Designing a Minibinder Against Hydroxyisourate Hydrolase

The target was hydroxyisourate hydrolase from Hyphomicrobiales, and the binder was a minibinder of 77 residues.

Target sequence: MPGISIHAVDIGRGAAAKGLRVRVDRIGDETSTFVADGLVGANGLVNAAALGGVMPSGVYEATFYIGEYLAAGGTTPTFLDIVPFRFAINDPESHCHLPFKFTPYGFSCFRGAE

Starting binder sequence: MKKITFEEAKRIMYEIAEKLKKKFELEQEFESEFENVEGEEKAMLISFYNKKEKEYVDLIFDYKDGKAKLTLYIYKV

Predicted complex (target, then binder):
Amino acid sequence: MPGISIHAVDIGRGAAAKGLRVRVDRIGDETSTFVADGLVGANGLVNAAALGGVMPSGVYEATFYIGEYLAAGGTTPTFLDIVPFRFAINDPESHCHLPFKFTPYGFSCFRGAE
Amino acid sequence: MKKITFEEAKRIMYEIAEKLKKKFELEQEFESEFENVEGEEKAMLISFYNKKEKEYVDLIFDYKDGKAKLTLYIYKV
């Protein structure tokens, strides 16, 4: 099953980070190519149909817009603003799952199972 | 008093995590510690994957003012 899935958890609220904006680009030698841009839904997954397509081998970068998410939820961002996470896809036939879990002051992002 | 230290709360969380891991045959994928509120509140996360149910199990621990709160957040991929 190809594609990228991104699930976001707001640790401080203990819930899906509904409304968090995430952008994915493919990184090239001189330029980057847009892949997808979407909001995290109620189920915690980024809602972007382009992420479900086959992803050629290469380097990608997910950008998490934590600052605007916090501000929209009434929390003034004082530390995290935008978090880029650069990763590689080496097997386009495999699914790449990225859990993203954060507070206003820290995050984890890693290659998850499935 | 019923207040506990952060270290005592962490010890309790690890005991709970180990019991959950064994009982449900979970695989731990990640563990991290954060501030929730600068200098006042801390959070800890242990993320497990349940292969049998194909779901993540997040054990979330919030510590504030001598008290700990545990949240279990489970989601499918």

Every complex described here is a predicted structure, and every effect on binding was judged by computation from those predictions; nothing was measured.

The first round tested Ser47 to Lys on the binder, with the starting design as the parent sequence. The model said this substitution would weaken the interface with the target, so the parent sequence stayed as it was. Ser47 sits on the binder's second strand, where its side chain hydrogen-bonded to the target's Lys101. With lysine there, the model could not place the complex with confidence, so the new contacts are unknown. A likely reason is charge: the substitution set a positive side chain facing a positive target residue.

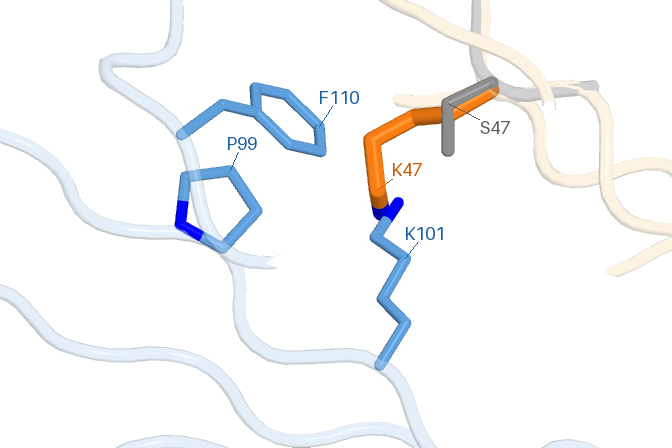
Binder Ser47 to Lys, laid onto the earlier design's pose, with the old side chain in gray, the new one in orange and the target's Pro99, Lys101 and Phe110 in blue. These views use one predicted model apiece and draw its polar contacts as dashes; only those that persist from model to model count as bonds in the text.

The next round's variant carried Glu35 to Gln, on the binder's first strand. It was predicted to be neutral for binding, and the parent sequence was kept. Glu35 had made a hydrogen bond from its backbone to the target's Thr103, while its side chain lay against the target's Tyr105. In the variant, only a faint contact with Tyr105 remained. Nearby, the binder's Asn36 took up contact with Tyr105 as Glu38 gave it up, and Ser32 gained a hydrogen bond to the target's Ser108. Glutamine is close to glutamate in size and lacks only the charge, which had no charged partner on the target here; that may be why so little changed.

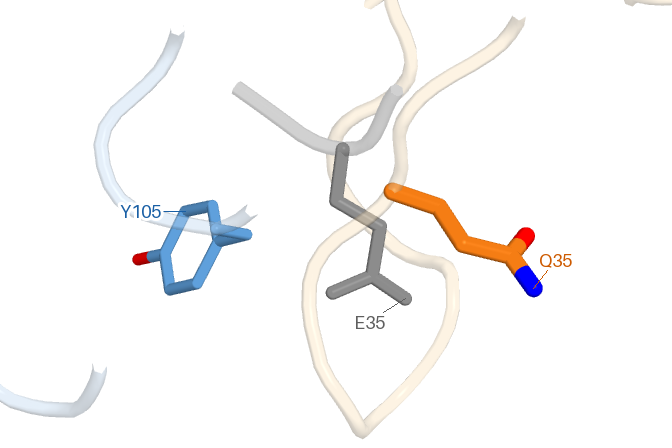
Binder Glu35 to Gln beside the target's Tyr105.

Phe30 to Gln, also on the first strand, came next. The substitution was predicted to spare affinity for the target, and the parent sequence did not change. Phe30 had touched the target's Ser108 and Phe110; Gln30 kept Phe110 and lost Ser108. This suggests that the position does not depend on an aromatic ring, since a polar chain of moderate size could still cover Phe110.

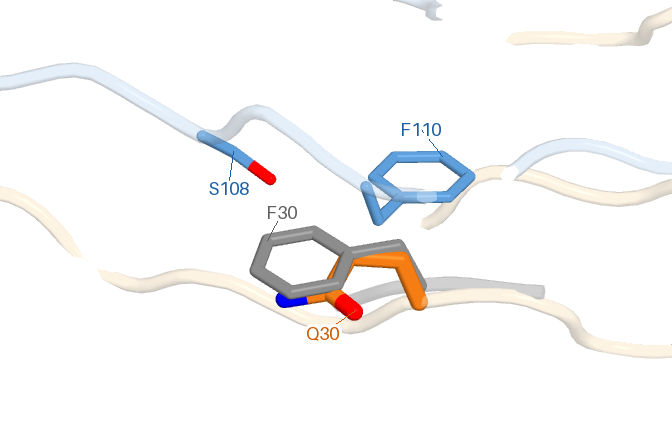
Binder Phe30 to Gln near the target's Ser108 and Phe110.

Another round tried Tyr73 to Asn, on the binder's fourth strand. The predicted effect was inconsequential, and the parent sequence stood. That is surprising from the local contacts. Tyr73 had rested on the target's His7, Val9 and Ala15, whereas the shorter asparagine only grazed His7 and Val9. Elsewhere, the binder's Ser32 gained a hydrogen bond to Ser108, Ser47 moved onto Phe110 and Tyr56 reached Gly112, while Ser47 and Asp58 both lost their contacts with Lys101. These gains may have offset the losses, but the contacts do not settle it.

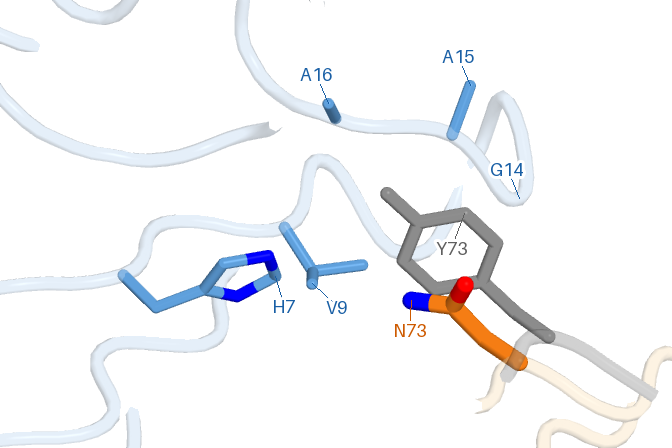
Binder Tyr73 to Asn near the target's His7, Val9, Gly14, Ala15 and Ala16.

Three substitutions were then made together: Phe34 to Glu and Asn36 to Ser on the first strand, and Tyr56 to Leu on the third. Given this set, the model would expect diminished binding, and the parent sequence was retained. Phe34 had filled a patch formed by the target's Ile11, Thr103, Gly106 and Phe107. Asn36 had only light contacts, with Gly12, Thr103, Pro104 and Tyr105. Tyr56 had covered His97, and its side chain had hydrogen-bonded to the backbone of Ala113. No reliable arrangement emerged for the variant, so its contacts cannot be compared. A charged glutamate would be expected to suit the largely nonpolar patch poorly, but the round does not separate the three changes.

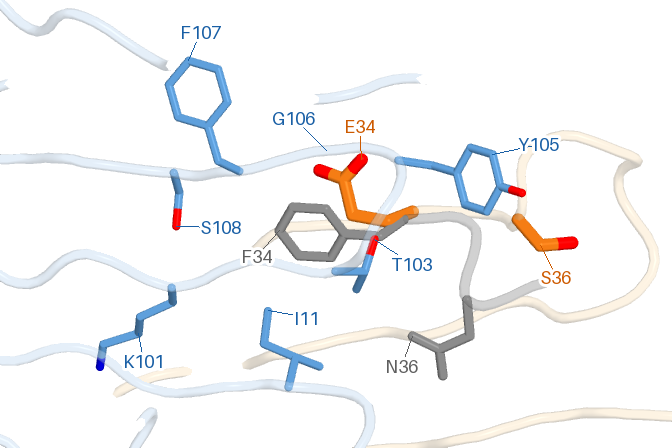
Binder Phe34 to Glu and Asn36 to Ser, laid onto the earlier design's pose, near the target's Ile11, Lys101, Thr103, Tyr105, Gly106, Phe107 and Ser108.

Glu29 to Leu, on the first strand, was the subject of the following round. The prediction called it better, and Leu29 entered the parent sequence. Glu29 had touched the target's Gly112 and Ala113, with a side-chain hydrogen bond to the backbone of Ala113. Leu29 gave these up and lay against Phe110 instead. Around it, the binder's Ser47 also met Phe110, and Tyr56 touched Gly112 and hydrogen-bonded to the backbone of Glu114, while Ser47 and Asp58 lost Lys101. The probable reason is that a nonpolar leucine suits an aromatic neighbor better than a charged glutamate does.

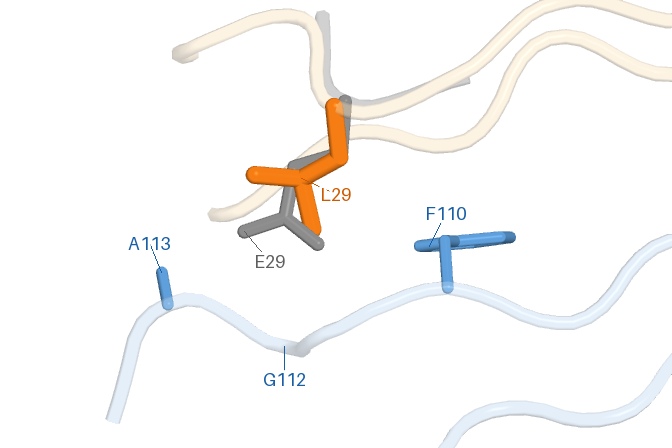
Binder Glu29 to Leu near the target's Phe110, Gly112 and Ala113.

With Leu29 in place, Lys76 to Arg was tested in the loop near the binder's C-terminus. The model said it would leave the interface with the target intact, and the parent sequence was unchanged. Both side chains had only a marginal contact with the target's Leu45. Lysine and arginine are both long and positively charged, so little difference would be expected at the edge of the interface.

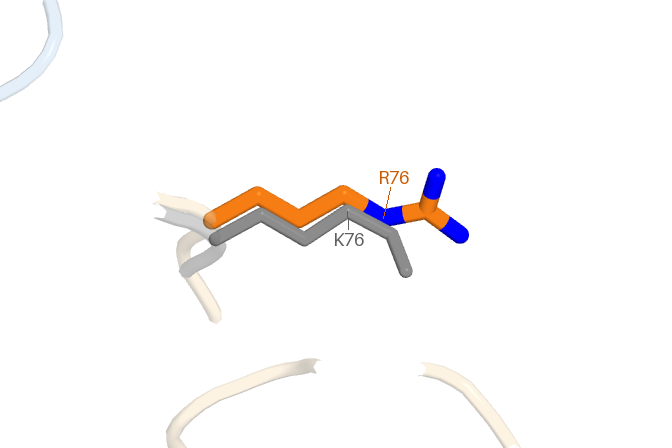
Binder Lys76 to Arg, with no target residue close enough to be drawn.

Phe34 then came up again, this time as Phe34 to Leu. The variant was predicted to be neutral for binding, and the parent sequence kept its phenylalanine. Leu34 held on to the target's Thr103 and Gly106 but lost Ile11 and Phe107. The binder's Ser32 gained a hydrogen bond to Ser108, and Tyr73 lost Ala15. Leucine is smaller than phenylalanine but still nonpolar, which may be enough for this patch.

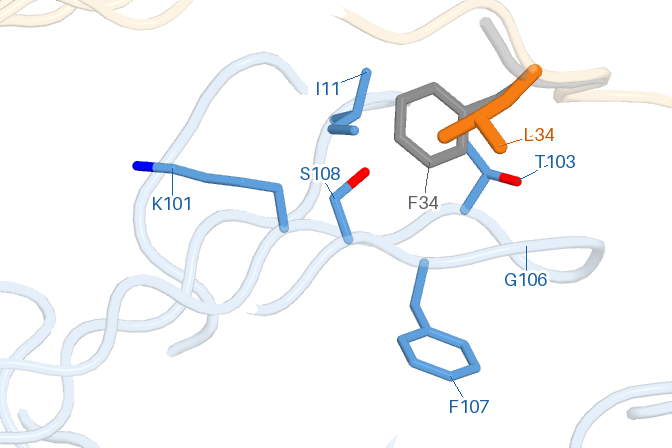
Binder Phe34 to Leu near the target's Ile11, Lys101, Thr103, Gly106, Phe107 and Ser108.

The next round combined Glu27 to Arg, Leu29 to Met and Val37 to Leu, all on the first strand. Together they were predicted to compromise affinity severely, and the parent sequence was kept. Before the change, Glu27 had only brushed the target's Ala113, Val37 had only brushed Tyr105, and Leu29 had lain against Phe110. The variant gave no dependable complex to inspect. The old contacts do not explain so large a drop, and none of the three can be singled out.

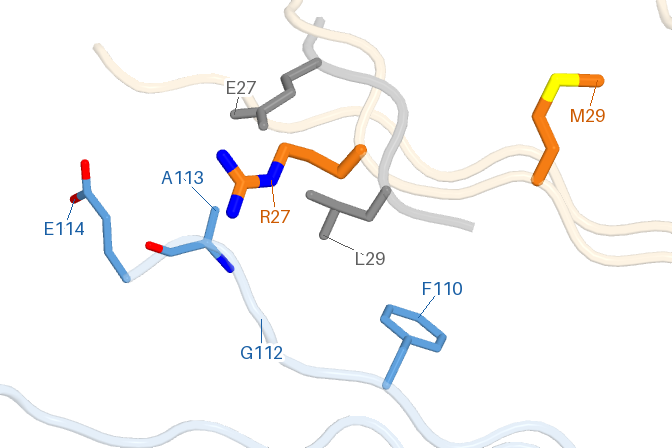
Binder Glu27 to Arg and Leu29 to Met, laid onto the earlier design's pose, near the target's Phe110, Gly112, Ala113 and Glu114.

Glu35 to Gln was repeated, now with Leu29 in the parent sequence. The predicted effect was again inconsequential, and Glu35 stayed. As before, the backbone hydrogen bond to Thr103 was missing from the variant, the contact with Tyr105 became faint, and Asn36 replaced Glu38 against that tyrosine. The same reading applies: the charge at this position appears to matter little.

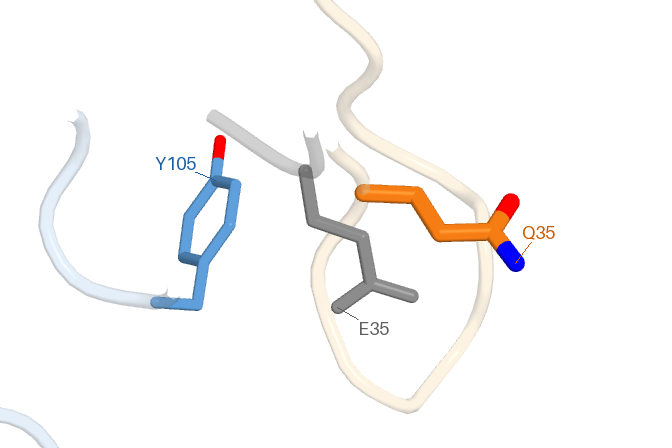
Binder Glu35 to Gln, in the design carrying Leu29, beside the target's Tyr105.

A further set joined Phe34 to Trp, Tyr56 to Asp and Thr71 to Ile, the last on the fourth strand. Given these three, the model would expect weaker binding, and none was carried forward. Trp34 actually gained contacts: it kept Ile11, Thr103, Gly106 and Phe107, added Phe102 and Ser108, and hydrogen-bonded to Thr103. Ile71 settled on Gly14, which Thr71 had only skimmed. Asp56, however, kept just a hydrogen bond to His97, losing Gly112 and the bonds to the backbone of Ala113 and Glu114. Leu29 also moved from Phe110 to Gly112 and Ala113. The loss of the large tyrosine side chain is a plausible cause, but the round does not isolate it.

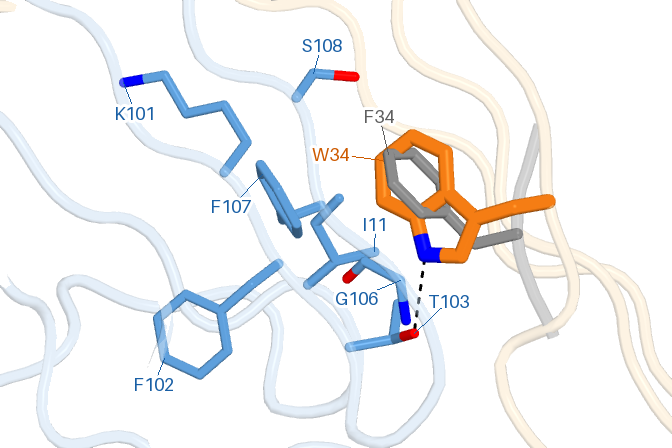
Binder Phe34 to Trp near the target's Ile11, Lys101, Phe102, Thr103, Gly106, Phe107 and Ser108.

Asp62 to Ile, on the third strand, followed. The call was much better predicted binding, and Ile62 joined Leu29 in the parent sequence. Asp62 had made only slight contact with the target's Ile11 and Gly12, while Ile62 sat firmly against Ile11. The inference is simple: a nonpolar side chain suits a nonpolar neighbor, where a charged one gains little.

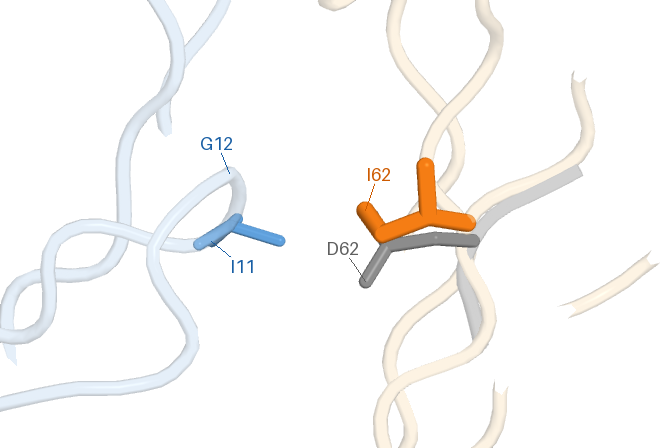
Binder Asp62 to Ile near the target's Ile11 and Gly12.

Ile4 to Met was tried in the loop near the binder's N-terminus. The model said the interface would remain intact, and the parent sequence was unchanged. Neither side chain had a steady contact with the target, so a swap between two nonpolar residues there would be expected to matter little.

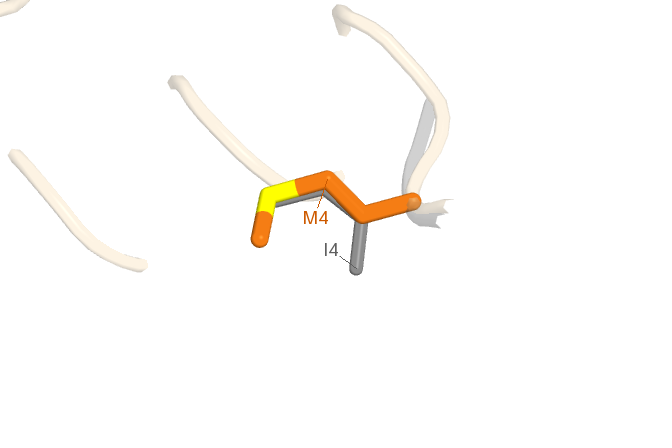
Binder Ile4 to Met, with no target residue close enough to be drawn.

Position 34 returned with Phe34 to Tyr. The variant was predicted to be neutral for binding, and phenylalanine was retained. Tyr34 kept all four of the old contacts and added a hydrogen bond to the target's Ser108. The binder's Ile60 gained Ile11 as Leu45 lost it. The ring was preserved, which probably accounts for the steady result; why the extra hydrogen bond brought no predicted gain is not clear from the contacts.

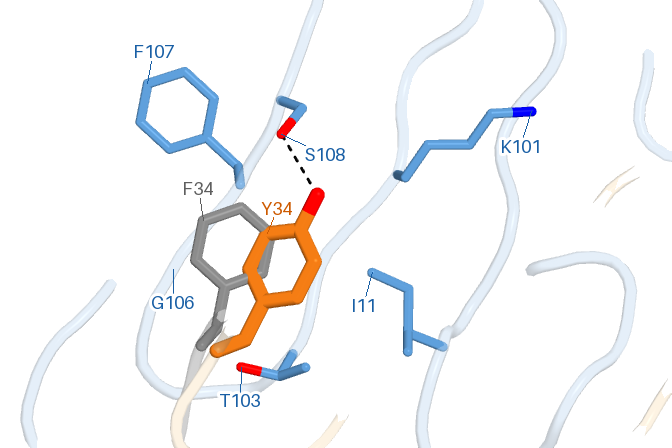
Binder Phe34 to Tyr near the target's Ile11, Lys101, Thr103, Gly106, Phe107 and Ser108.

Glu35 to Leu was the next substitution. It was predicted to spare affinity for the target, and Glu35 stayed in the parent sequence. Leu35 kept both the backbone hydrogen bond to Thr103 and the contact with Tyr105. Here too, losing the negative charge seemed to cost nothing.

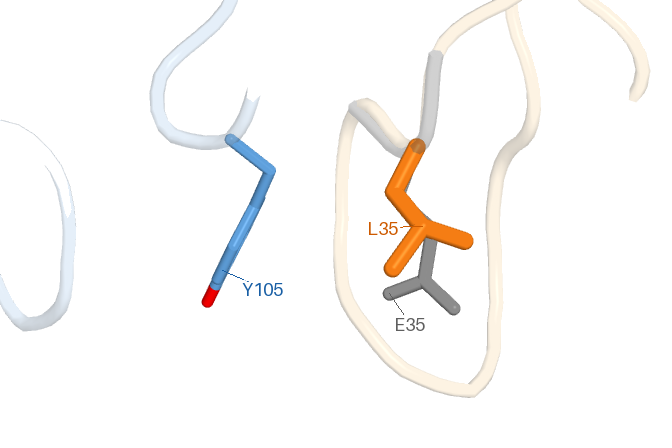
Binder Glu35 to Leu beside the target's Tyr105.

Another round combined Phe30 to Asn, Thr71 to Val and Lys76 to Arg. The set was predicted to be beneficial, and all three substitutions entered the parent sequence. Asn30 stayed against Phe110 and hydrogen-bonded to Ser108, which Phe30 had only touched. Val71 covered Gly14 much as Thr71 had, and Arg76 still just reached the target's Leu45. The binder's Tyr75 also gained contact with His97. The new polar contact at Ser108 may have helped, but the gain belongs to the set: Lys76 to Arg had made no predicted difference alone in an earlier parent, and the other two were not tested singly.

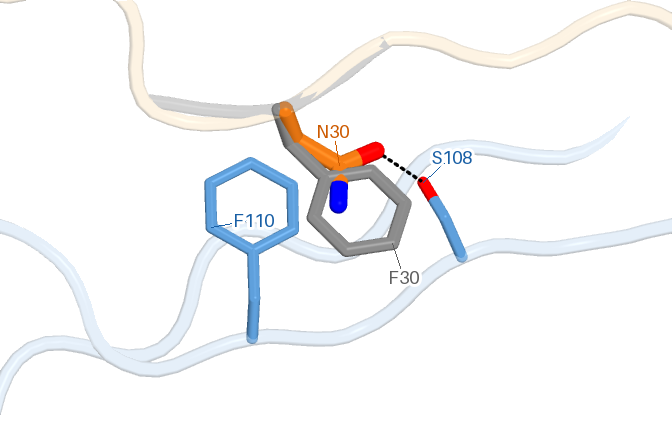
Binder Phe30 to Asn near the target's Ser108 and Phe110.

That parent sequence was the best design overall, predicted to bind far better than the start. It carries Leu29, Asn30, Ile62, Val71 and Arg76.

Final binder sequence: MKKITFEEAKRIMYEIAEKLKKKFELEQLNESEFENVEGEEKAMLISFYNKKEKEYVDLIFIYKDGKAKLVLYIYRV

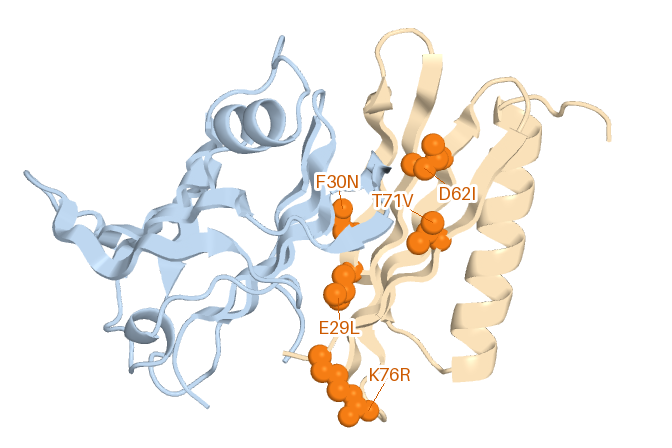
The whole final complex, with the target in pale blue, the binder in pale orange and the side chains that differ from the start shown as orange spheres.

Taken together, the predictions favor a binder that matches nonpolar side chains to the target's nonpolar surface. Position 62 gave the clearest lesson: isoleucine against the target's Ile11 was far better than aspartate. Position 29 favored leucine beside Phe110 over glutamate; methionine there appeared only within a failing set, so it remains unjudged.

Position 34 faces Ile11, Thr103, Gly106 and Phe107. Phenylalanine, tyrosine and leucine served about equally well, so a sizeable, mostly nonpolar side chain seems to be enough. Glutamate and tryptophan appeared only in sets predicted to be worse, which makes glutamate a doubtful choice on chemical grounds and leaves tryptophan open.

Position 30 can be polar: glutamine matched phenylalanine, and asparagine, which bonded to Ser108, came in a set that improved. Position 35 tolerated glutamate, glutamine and leucine. At position 71, valine was part of an improved set and isoleucine part of a worse one, so neither is settled.

Near Lys101, the predictions disfavor adding positive charge, as lysine at position 47 showed; in the final model, the binder's Asp58 forms a salt bridge with this lysine. Tyr56 is best kept, with some doubt, because both sets that replaced it were predicted to be worse. In the final model its side chain covers His97 and Gly112 and hydrogen-bonds to the backbone of Ala113. Tyr73 lies against His7, Val9 and Ala15, yet asparagine was tolerated there, so a broad contact is not proof that a residue is essential. Positions 4 and 76, at or beyond the edge of the interface, offered no predicted gain from similar replacements tested alone.